# Editing a minibinder against a DUF1273 protein

An arginine, long and positively charged, stands beside a patch of alanines and leucines on a helix of our target, a DUF1273 domain-containing protein from Bacillota. A 65-residue minibinder meets this surface with two helices. All structures here, and all reported gains, losses and ties, are computed rather than measured.

Target: MIRCTFAGHRDVCGVQAEDITEVLEEIIQYTESPIECFVGGMGKFDNLCAAAVRLLKRQYREKEISLILVLPYLQKRINVNSAYYESMFDLVLIPSILEGVHYKHAIVLRNRWMVEQADYVIAMVERKEGGAYATLQYAKKKKKKIINLAERKK

Starting binder: MSERLLEMGIKAVKDIMEEIQSGEASVKMLKGLIYDLRVLLLSKENFKKVREYLKENFGVEVKEN

Modelled complex:
């Protein structure tokens, strides 16, 4: 089992979808193992990564590729549109370690949980501030394999 | 590179339309794919090619934006 997660700002710009699909294709082609991809937010980068994973699932139908939405807490838009989210993700979960956690802390802990599960962290982080930067720094602390697209762009 | 992404997008559209015609996929799944391709194909020109492909090959109209 190979696990991937993503870290990027909600309002990211300058990232090309090809940068994401190329990295994901390299991982897909390098392993015969099942692949799980965790996405956490509904910001621009997370949406781009999710769209890329879904496109690659169609491209590599014989591969076992899963897209998992990891929530910090129950959200209204997901409850109201549950059929949509079930059609767009293979699994929607709230990690049990987040039960009873105050909303101010839940997002950071969800992001850390995703990093802890992952083998690869695919990032687009240019600014040394904000939640995506904090997630990237946590991934470095946990000695994860990091692919920061901001460092690969030319 | 953007050409490969467009090629994957067009193939995905072709495959999903064939699945819809065979009853193996739904219009809701096509709508999901179209939203993904809007996100992935930032170039107006590349997304226009997807819209034209659907219109020309399946008679499906997709709004420009």
């Amino acid at each position: 089992m190979i696990r991937c997660t993503f870290a990027g700002h909600r309002d990211v710009c300058g990232v090309q979808a090809e940068d994401i699909t190329e990295v994901l294709e390299e991982i897909i082609q390098y392993t015969e193992s099942p692949i799980e991809c965790f996405v956490g937010g509904m910001g621009k980068f997370d949406n781009l990564c999710a769209a890329a994973v879904r496109l690659l699932k169609r491209q590599y139908r014989e591969k076992e590729i899963s897209l998992i939405l990891v929530l910090p807490y129950l959200q209204k838009r997901i409850n109201v549109n549950s059929a949509y989210y079930e059609s767009m993700f293979d699994l929607v979960l709230i990690p049990s370690i987040l039960e009873g956690v105050h909303y101010k802390h839940a997002i950071v802990l969800r992001n850390r949980w995703m990093v802890e599960q992952a083998d690869y962290v695919i990032a687009m982080v240019e600014r040394k501030e904000g939640g995506a930067y904090a997630t990237l720094q946590y991934a470095k602390k946990k000695k994860k394999k990091i692919i920061n697209l901001a460092e690969r762009k030319k | 590179m953007s050409e490969r992404l467009l090629e994957m997008g067009i193939k995905a559209v072709k495959d999903i339309m064939e699945e819809i015609q065979s009853g193996e996929a739904s219009v809701k799944m096509l709508k999901g794919l179209i939203y993904d391709l809007r996100v992935l194909l930032l170039s107006k020109e590349n997304f226009k090619k997807v819209r034209e492909y659907l219109k020309e090959n399946f008679g499906v109209e997709v709004k420009e934006n």

Each round edits the running best and is compared with it. Edited residues always belong to the binder.

## Round 1: I16→A + K28→Y

Problem: Is there any predicted binding benefit from I16→A + K28→Y?

Solution: None, the pair is a predicted liability. In helix 1, I16 rests against target R58, which alanine only grazes. In helix 2, K28 brushes target A83 and S87, while tyrosine leans on Y84 instead. The lost packing may outweigh the new contact, but neither edit is tested alone.

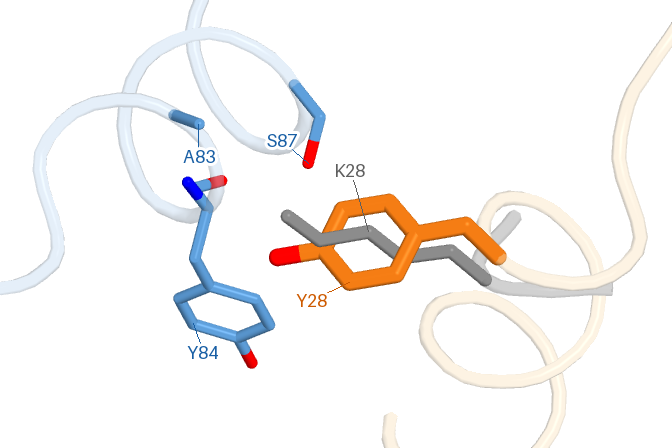
K28→Y near target A83, Y84 and S87, with the old side chain gray, the new one orange and target residues blue. Only one of the repeated predictions is pictured each time, with dashes for its possible hydrogen bonds; the discussion ignores those that don't recur across predictions.

## Round 2: D36→L

Problem: Could D36→L give the binder a tighter hold on the target?

Solution: No, the modelled hold is far looser. D36, in helix 2, sits against target A51 and R54 and forms a salt bridge with that arginine. With leucine, the binder has no reliable placement. Leucine is similar in size but uncharged, so the missing salt bridge is a likely cause.

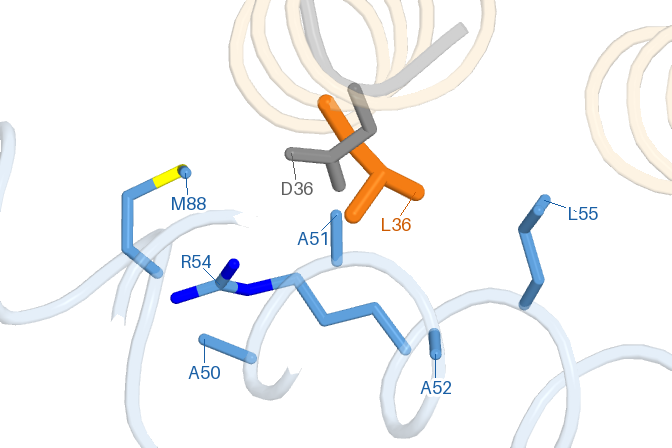
D36→L among target A51, R54, L55 and M88.

## Round 3: E19→D + L40→V

Problem: Identify the predicted impact of E19→D + L40→V on binding strength.

Solution: Predicted strength decreases. E19, in helix 1, pairs with target R58 and R61, but the shorter aspartate reaches only R61. L40, in helix 2, nestles among target A17, A51, A52 and L55, and valine lets go of A52 and L55. Both edits keep the chemistry while giving up reach, and either could explain the loss.

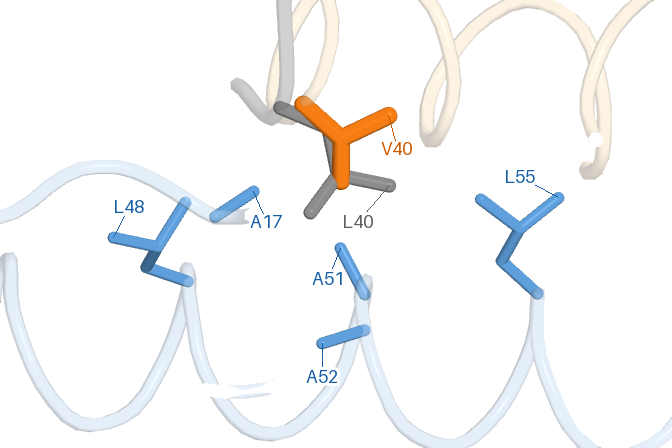
L40→V beside target A17, L48, A51, A52 and L55.

## Round 4: K11→Y + L37→T

Problem: Does K11→Y + L37→T give better predicted affinity than the running best has?

Solution: No, predicted affinity is much poorer, and the binder's position becomes uncertain. Originally, K11 in helix 1 just skims target Q59, and L37 in helix 2 skims L55. Such light contacts do not explain the drop. One possibility is that threonine, a weak helix former, unsettles helix 2.

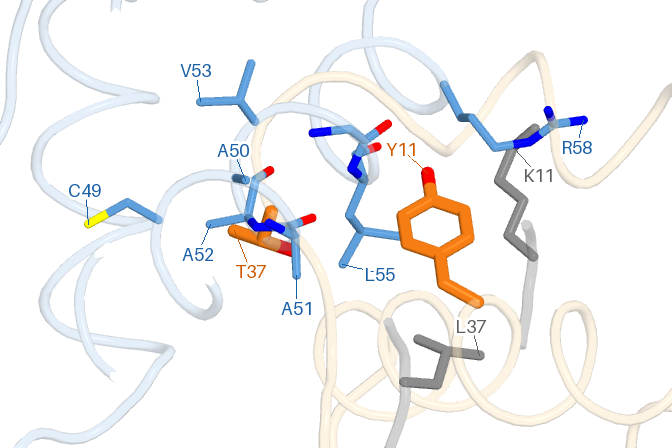
K11→Y + L37→T laid onto the earlier design's pose, near target A51, R54, L55 and R58.

## Round 5: R4→L + E19→M

Problem: Would you expect R4→L + E19→M to help the binder engage the target?

Solution: No, it should greatly hinder engagement, and no dependable bound arrangement emerges. These helix 1 positions supply salt bridges, R4 to target E25 and E19 to target R58 and R61. Nonpolar side chains cannot replace those pairings, which probably matters, though each edit's share is unknown.

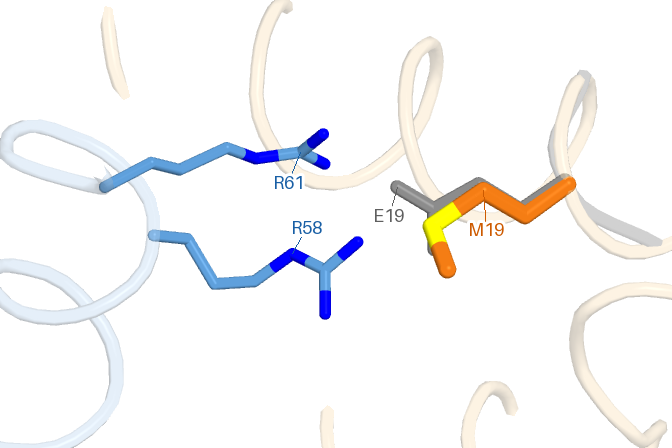
E19→M laid onto the earlier design's pose, beside target R58 and R61.

## Round 6: K28→V

Problem: Does the model show any binding benefit from K28→V?

Solution: No predicted benefit, and no harm. Lysine lightly touches target A83 and S87, while valine keeps only a faint contact with S87. Binder V39 also slips off target A51. Position 28 appears peripheral enough to do without its charge. The starting design remains the running best.

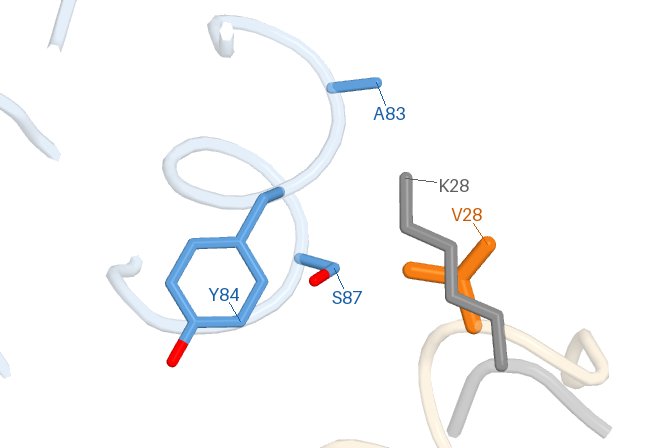
K28→V near target A83, Y84 and S87.

## Round 7: R4→Y + D36→E

Problem: Could R4→Y + D36→E tighten the binder's modelled hold?

Solution: No, the predicted hold is much looser. Tyrosine lies against target E25 and hydrogen-bonds to it, but lacks arginine's salt bridge. E36 retains the packing on target A51 and R54 and the bridge to R54, while binder V39 loses target A51. Either the lost charge at position 4 or the extra length at 36 could be costly.

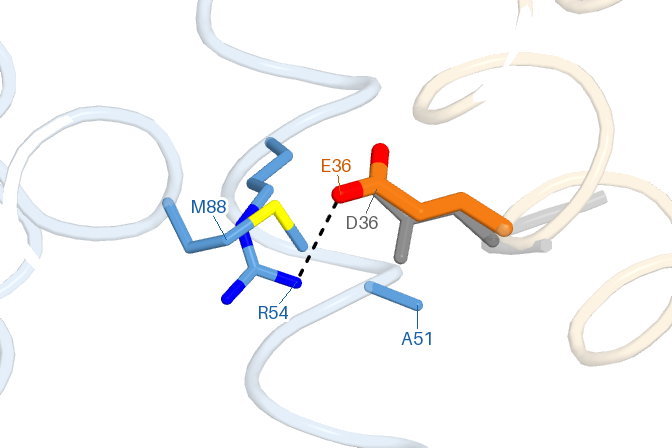
D36→E beside target A51, R54 and M88.

## Round 8: M8→E

Problem: What impact does M8→E have on computed binding strength?

Solution: Computed strength decreases sharply. From helix 1, M8 fits against target L55, L56 and Q59, whereas glutamate only grazes L55 and Q59. This leucine-lined surface probably needs a nonpolar partner, since it offers a charged group little in return for shedding water.

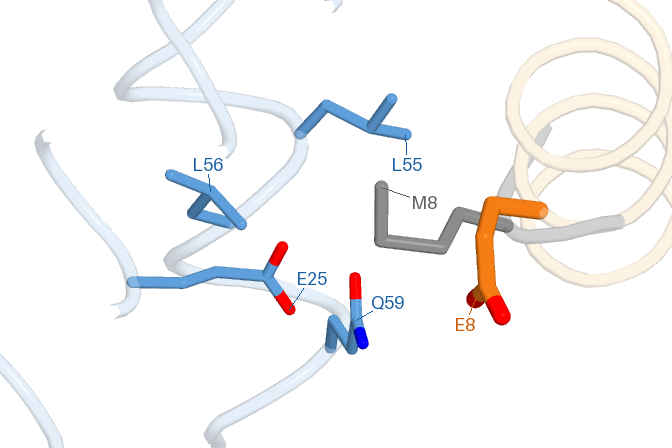
M8→E among target E25, L55, L56 and Q59.

## Round 9: L42→S

Problem: Does L42→S give better predicted affinity than the running best has?

Solution: Yes, predicted affinity is better, and L42→S is carried forward. Neither residue at this loop position keeps a lasting contact with the target, so contacts do not explain the gain. A small polar side chain may simply suit the binder's loop better.

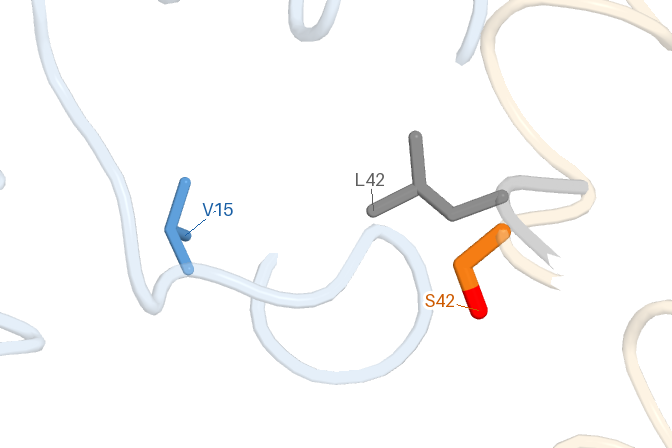
L42→S with target V15 nearby.

## Round 10: D36→Q

Problem: Would you expect D36→Q to help the binder engage the target?

Solution: No, it should hinder engagement severely. D36 rests on target A51 and pairs with R54, but with glutamine the binder finds no convincing placement. Glutamine can hydrogen-bond yet carries no charge. Together with the leucine result, this suggests that polarity alone is insufficient opposite target R54.

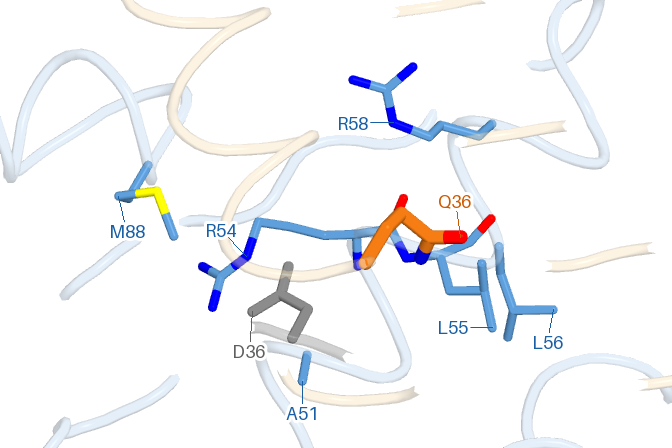
D36→Q laid onto the earlier design's pose, near target A51, R54, L55 and R58.

## Round 11: R4→K + L5→E

Problem: Is any binding benefit predicted from R4→K + L5→E?

Solution: None, this is a large predicted liability. Lysine preserves the salt bridge to target E25, and E5 lies against target E18, as L5 does in helix 1. That brings like charges together, so repulsion is a plausible cause, although the lysine may also contribute.

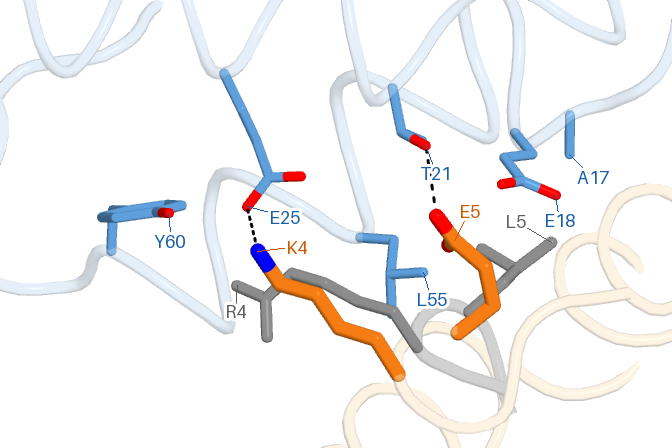
R4→K + L5→E near target A17, E18, T21 and E25.

## Round 12: M8→F + E19→W

Problem: Could M8→F + E19→W give the binder a tighter hold?

Solution: No, the modelled hold is far looser. F8 keeps methionine's contacts with target L55, L56 and Q59 and adds E25. W19 lies against target R61, replacing glutamate's salt bridge. Elsewhere, binder M1 comes off target E18, and binder I16 off target R58. The lost charge or the bulky rings may be responsible.

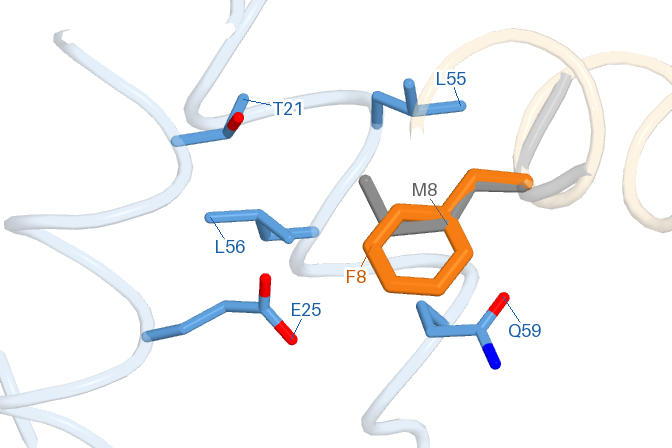
M8→F among target T21, E25, L55, L56 and Q59.

## Round 13: M1→S + G9→A

Problem: Identify the predicted impact of M1→S + G9→A on binding strength.

Solution: Predicted strength increases, and both edits join L42→S in the running best. At the binder's N-terminus, methionine's packing against target E18 gives way to a backbone hydrogen bond with E22. A9, like glycine, only brushes target L55, but alanine generally stabilizes helices better. The new bond, a steadier helix 1, or both could account for the gain.

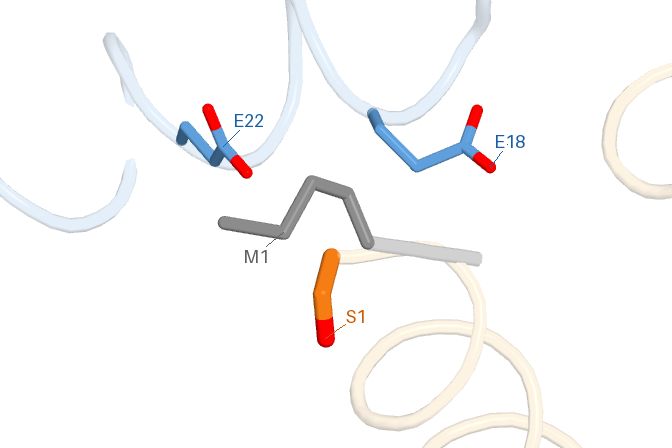
M1→S beside target E18 and E22.

## Round 14: M29→D

Problem: Does M29→D give better computed affinity than the running best has?

Solution: No, computed affinity is about equal, and the edit is not kept. Neither side chain at this helix 2 position makes a persistent target contact, which may explain the tolerance. Binder K11 comes close to the like-charged target R61, with no evident net cost.

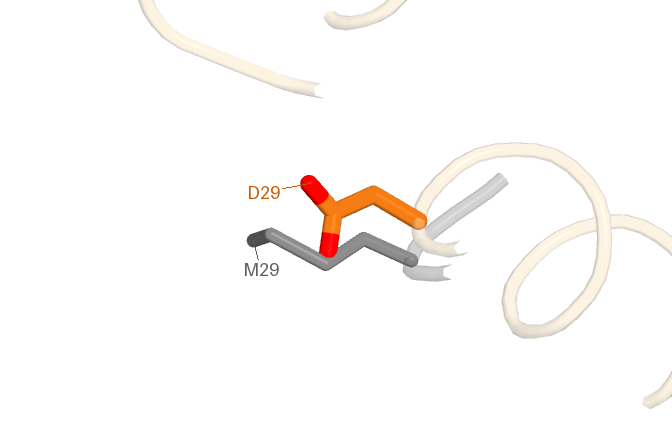
M29→D, with no target residue close enough to be drawn.

## Round 15: A9→M

Problem: Would you expect A9→M to help the binder engage the target?

Solution: No, it should be a major hindrance. Methionine, like alanine, merely grazes target L55. Binder S2 gains a hydrogen bond to target E18 and binder L5 settles against target A17, but binder A12 loses target R58. These shifts suggest that a position suited to glycine or alanine cannot take more bulk without displacing helix 1.

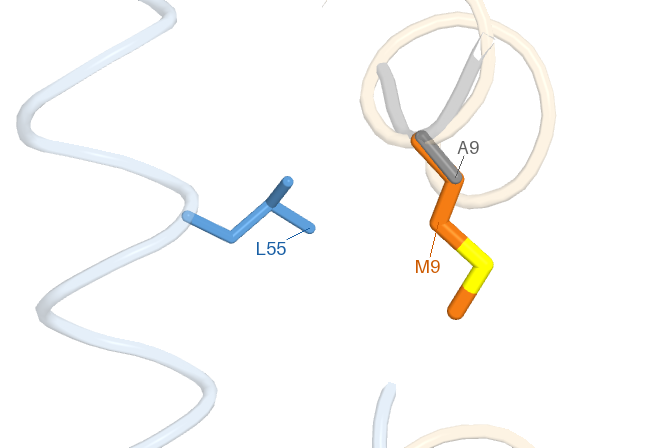
A9→M beside target L55.

## Round 16: S1→L + R4→K

Problem: Is there any predicted binding benefit from S1→L + R4→K?

Solution: None, the model finds a liability. L1 loses the backbone hydrogen bond to target E22 and only skims E18. K4 still pairs with target E25, while binder A12 comes away from target R58. The lost bond may matter, but lysine is never tested alone and could share the cost.

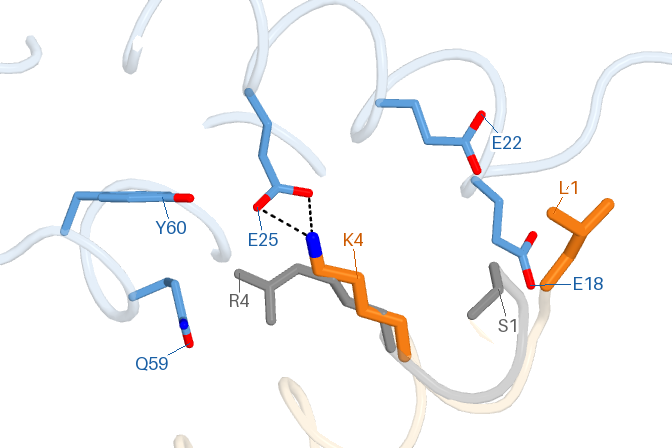
S1→L + R4→K near target E18, E22 and E25.

## Round 17: L40→G + V60→I

Problem: Could L40→G + V60→I give the binder a tighter hold?

Solution: No, the predicted hold is much looser. L40 covers target A17, A51, A52 and L55, whereas glycine only brushes A17 and L48. Binder L41 moves onto target A51 and A52, and binder L5 onto target A17, while binder V39 loses target L48. Loop position 60 makes no lasting target contact in either form, so removing leucine is the likelier cause, though it is not isolated.

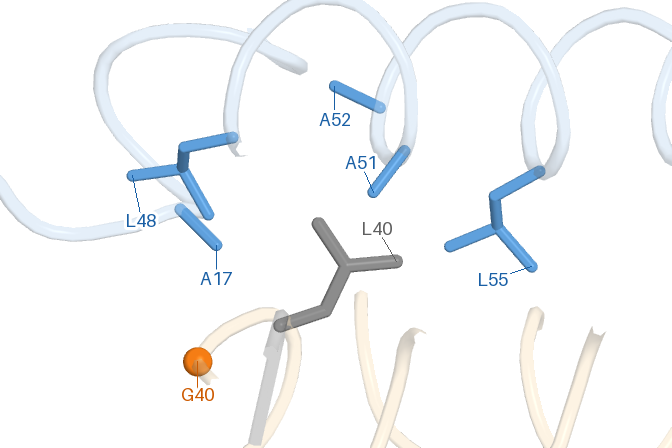
L40→G beside target A17, L48, A51, A52 and L55.

## The final design

The overall best comes from round 13 and carries M1→S + G9→A + L42→S. It is predicted to bind far better than the start, with a confidently modelled interface.

Final binder: SSERLLEMAIKAVKDIMEEIQSGEASVKMLKGLIYDLRVLLSSKENFKKVREYLKENFGVEVKEN

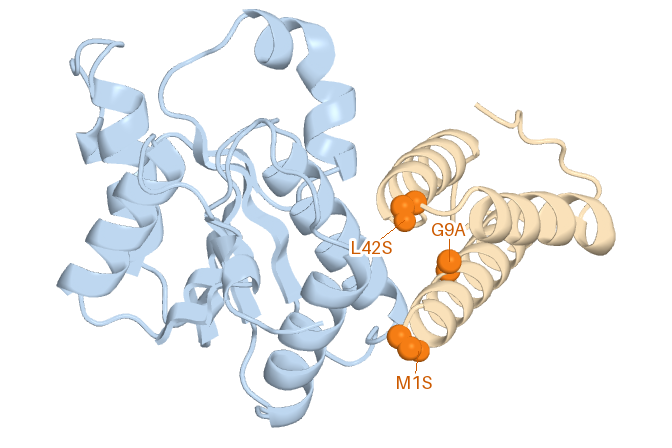
The whole final complex, with the target pale blue, the binder pale orange and side chains that differ from the start as orange spheres.

## What this target wants

The predictions favor a nonpolar centre bordered by complementary charges. In the centre, binder M8 meets target L55, L56 and Q59, and binder L40 covers target A17, A51, A52 and L55. Supporting packing comes from binder L5 on target E18, binder A12 and I16 on target R58, and binder V39 on target L48.

Around the centre, the predictions favor aspartate at binder position 36 opposite target R54, arginine at 4 opposite target E25, and glutamate at 19 opposite target R58 and R61. Small residues are preferred at 1, 9 and 42, while 28 and 29 tolerate the single edits tried.

The clearest things to avoid are an uncharged residue at 36, a negative charge at 8 and bulk at 9. Paired edits also argue, less directly, against shrinking I16 or L40, placing an acid at 5, or removing the charges at 4 and 19.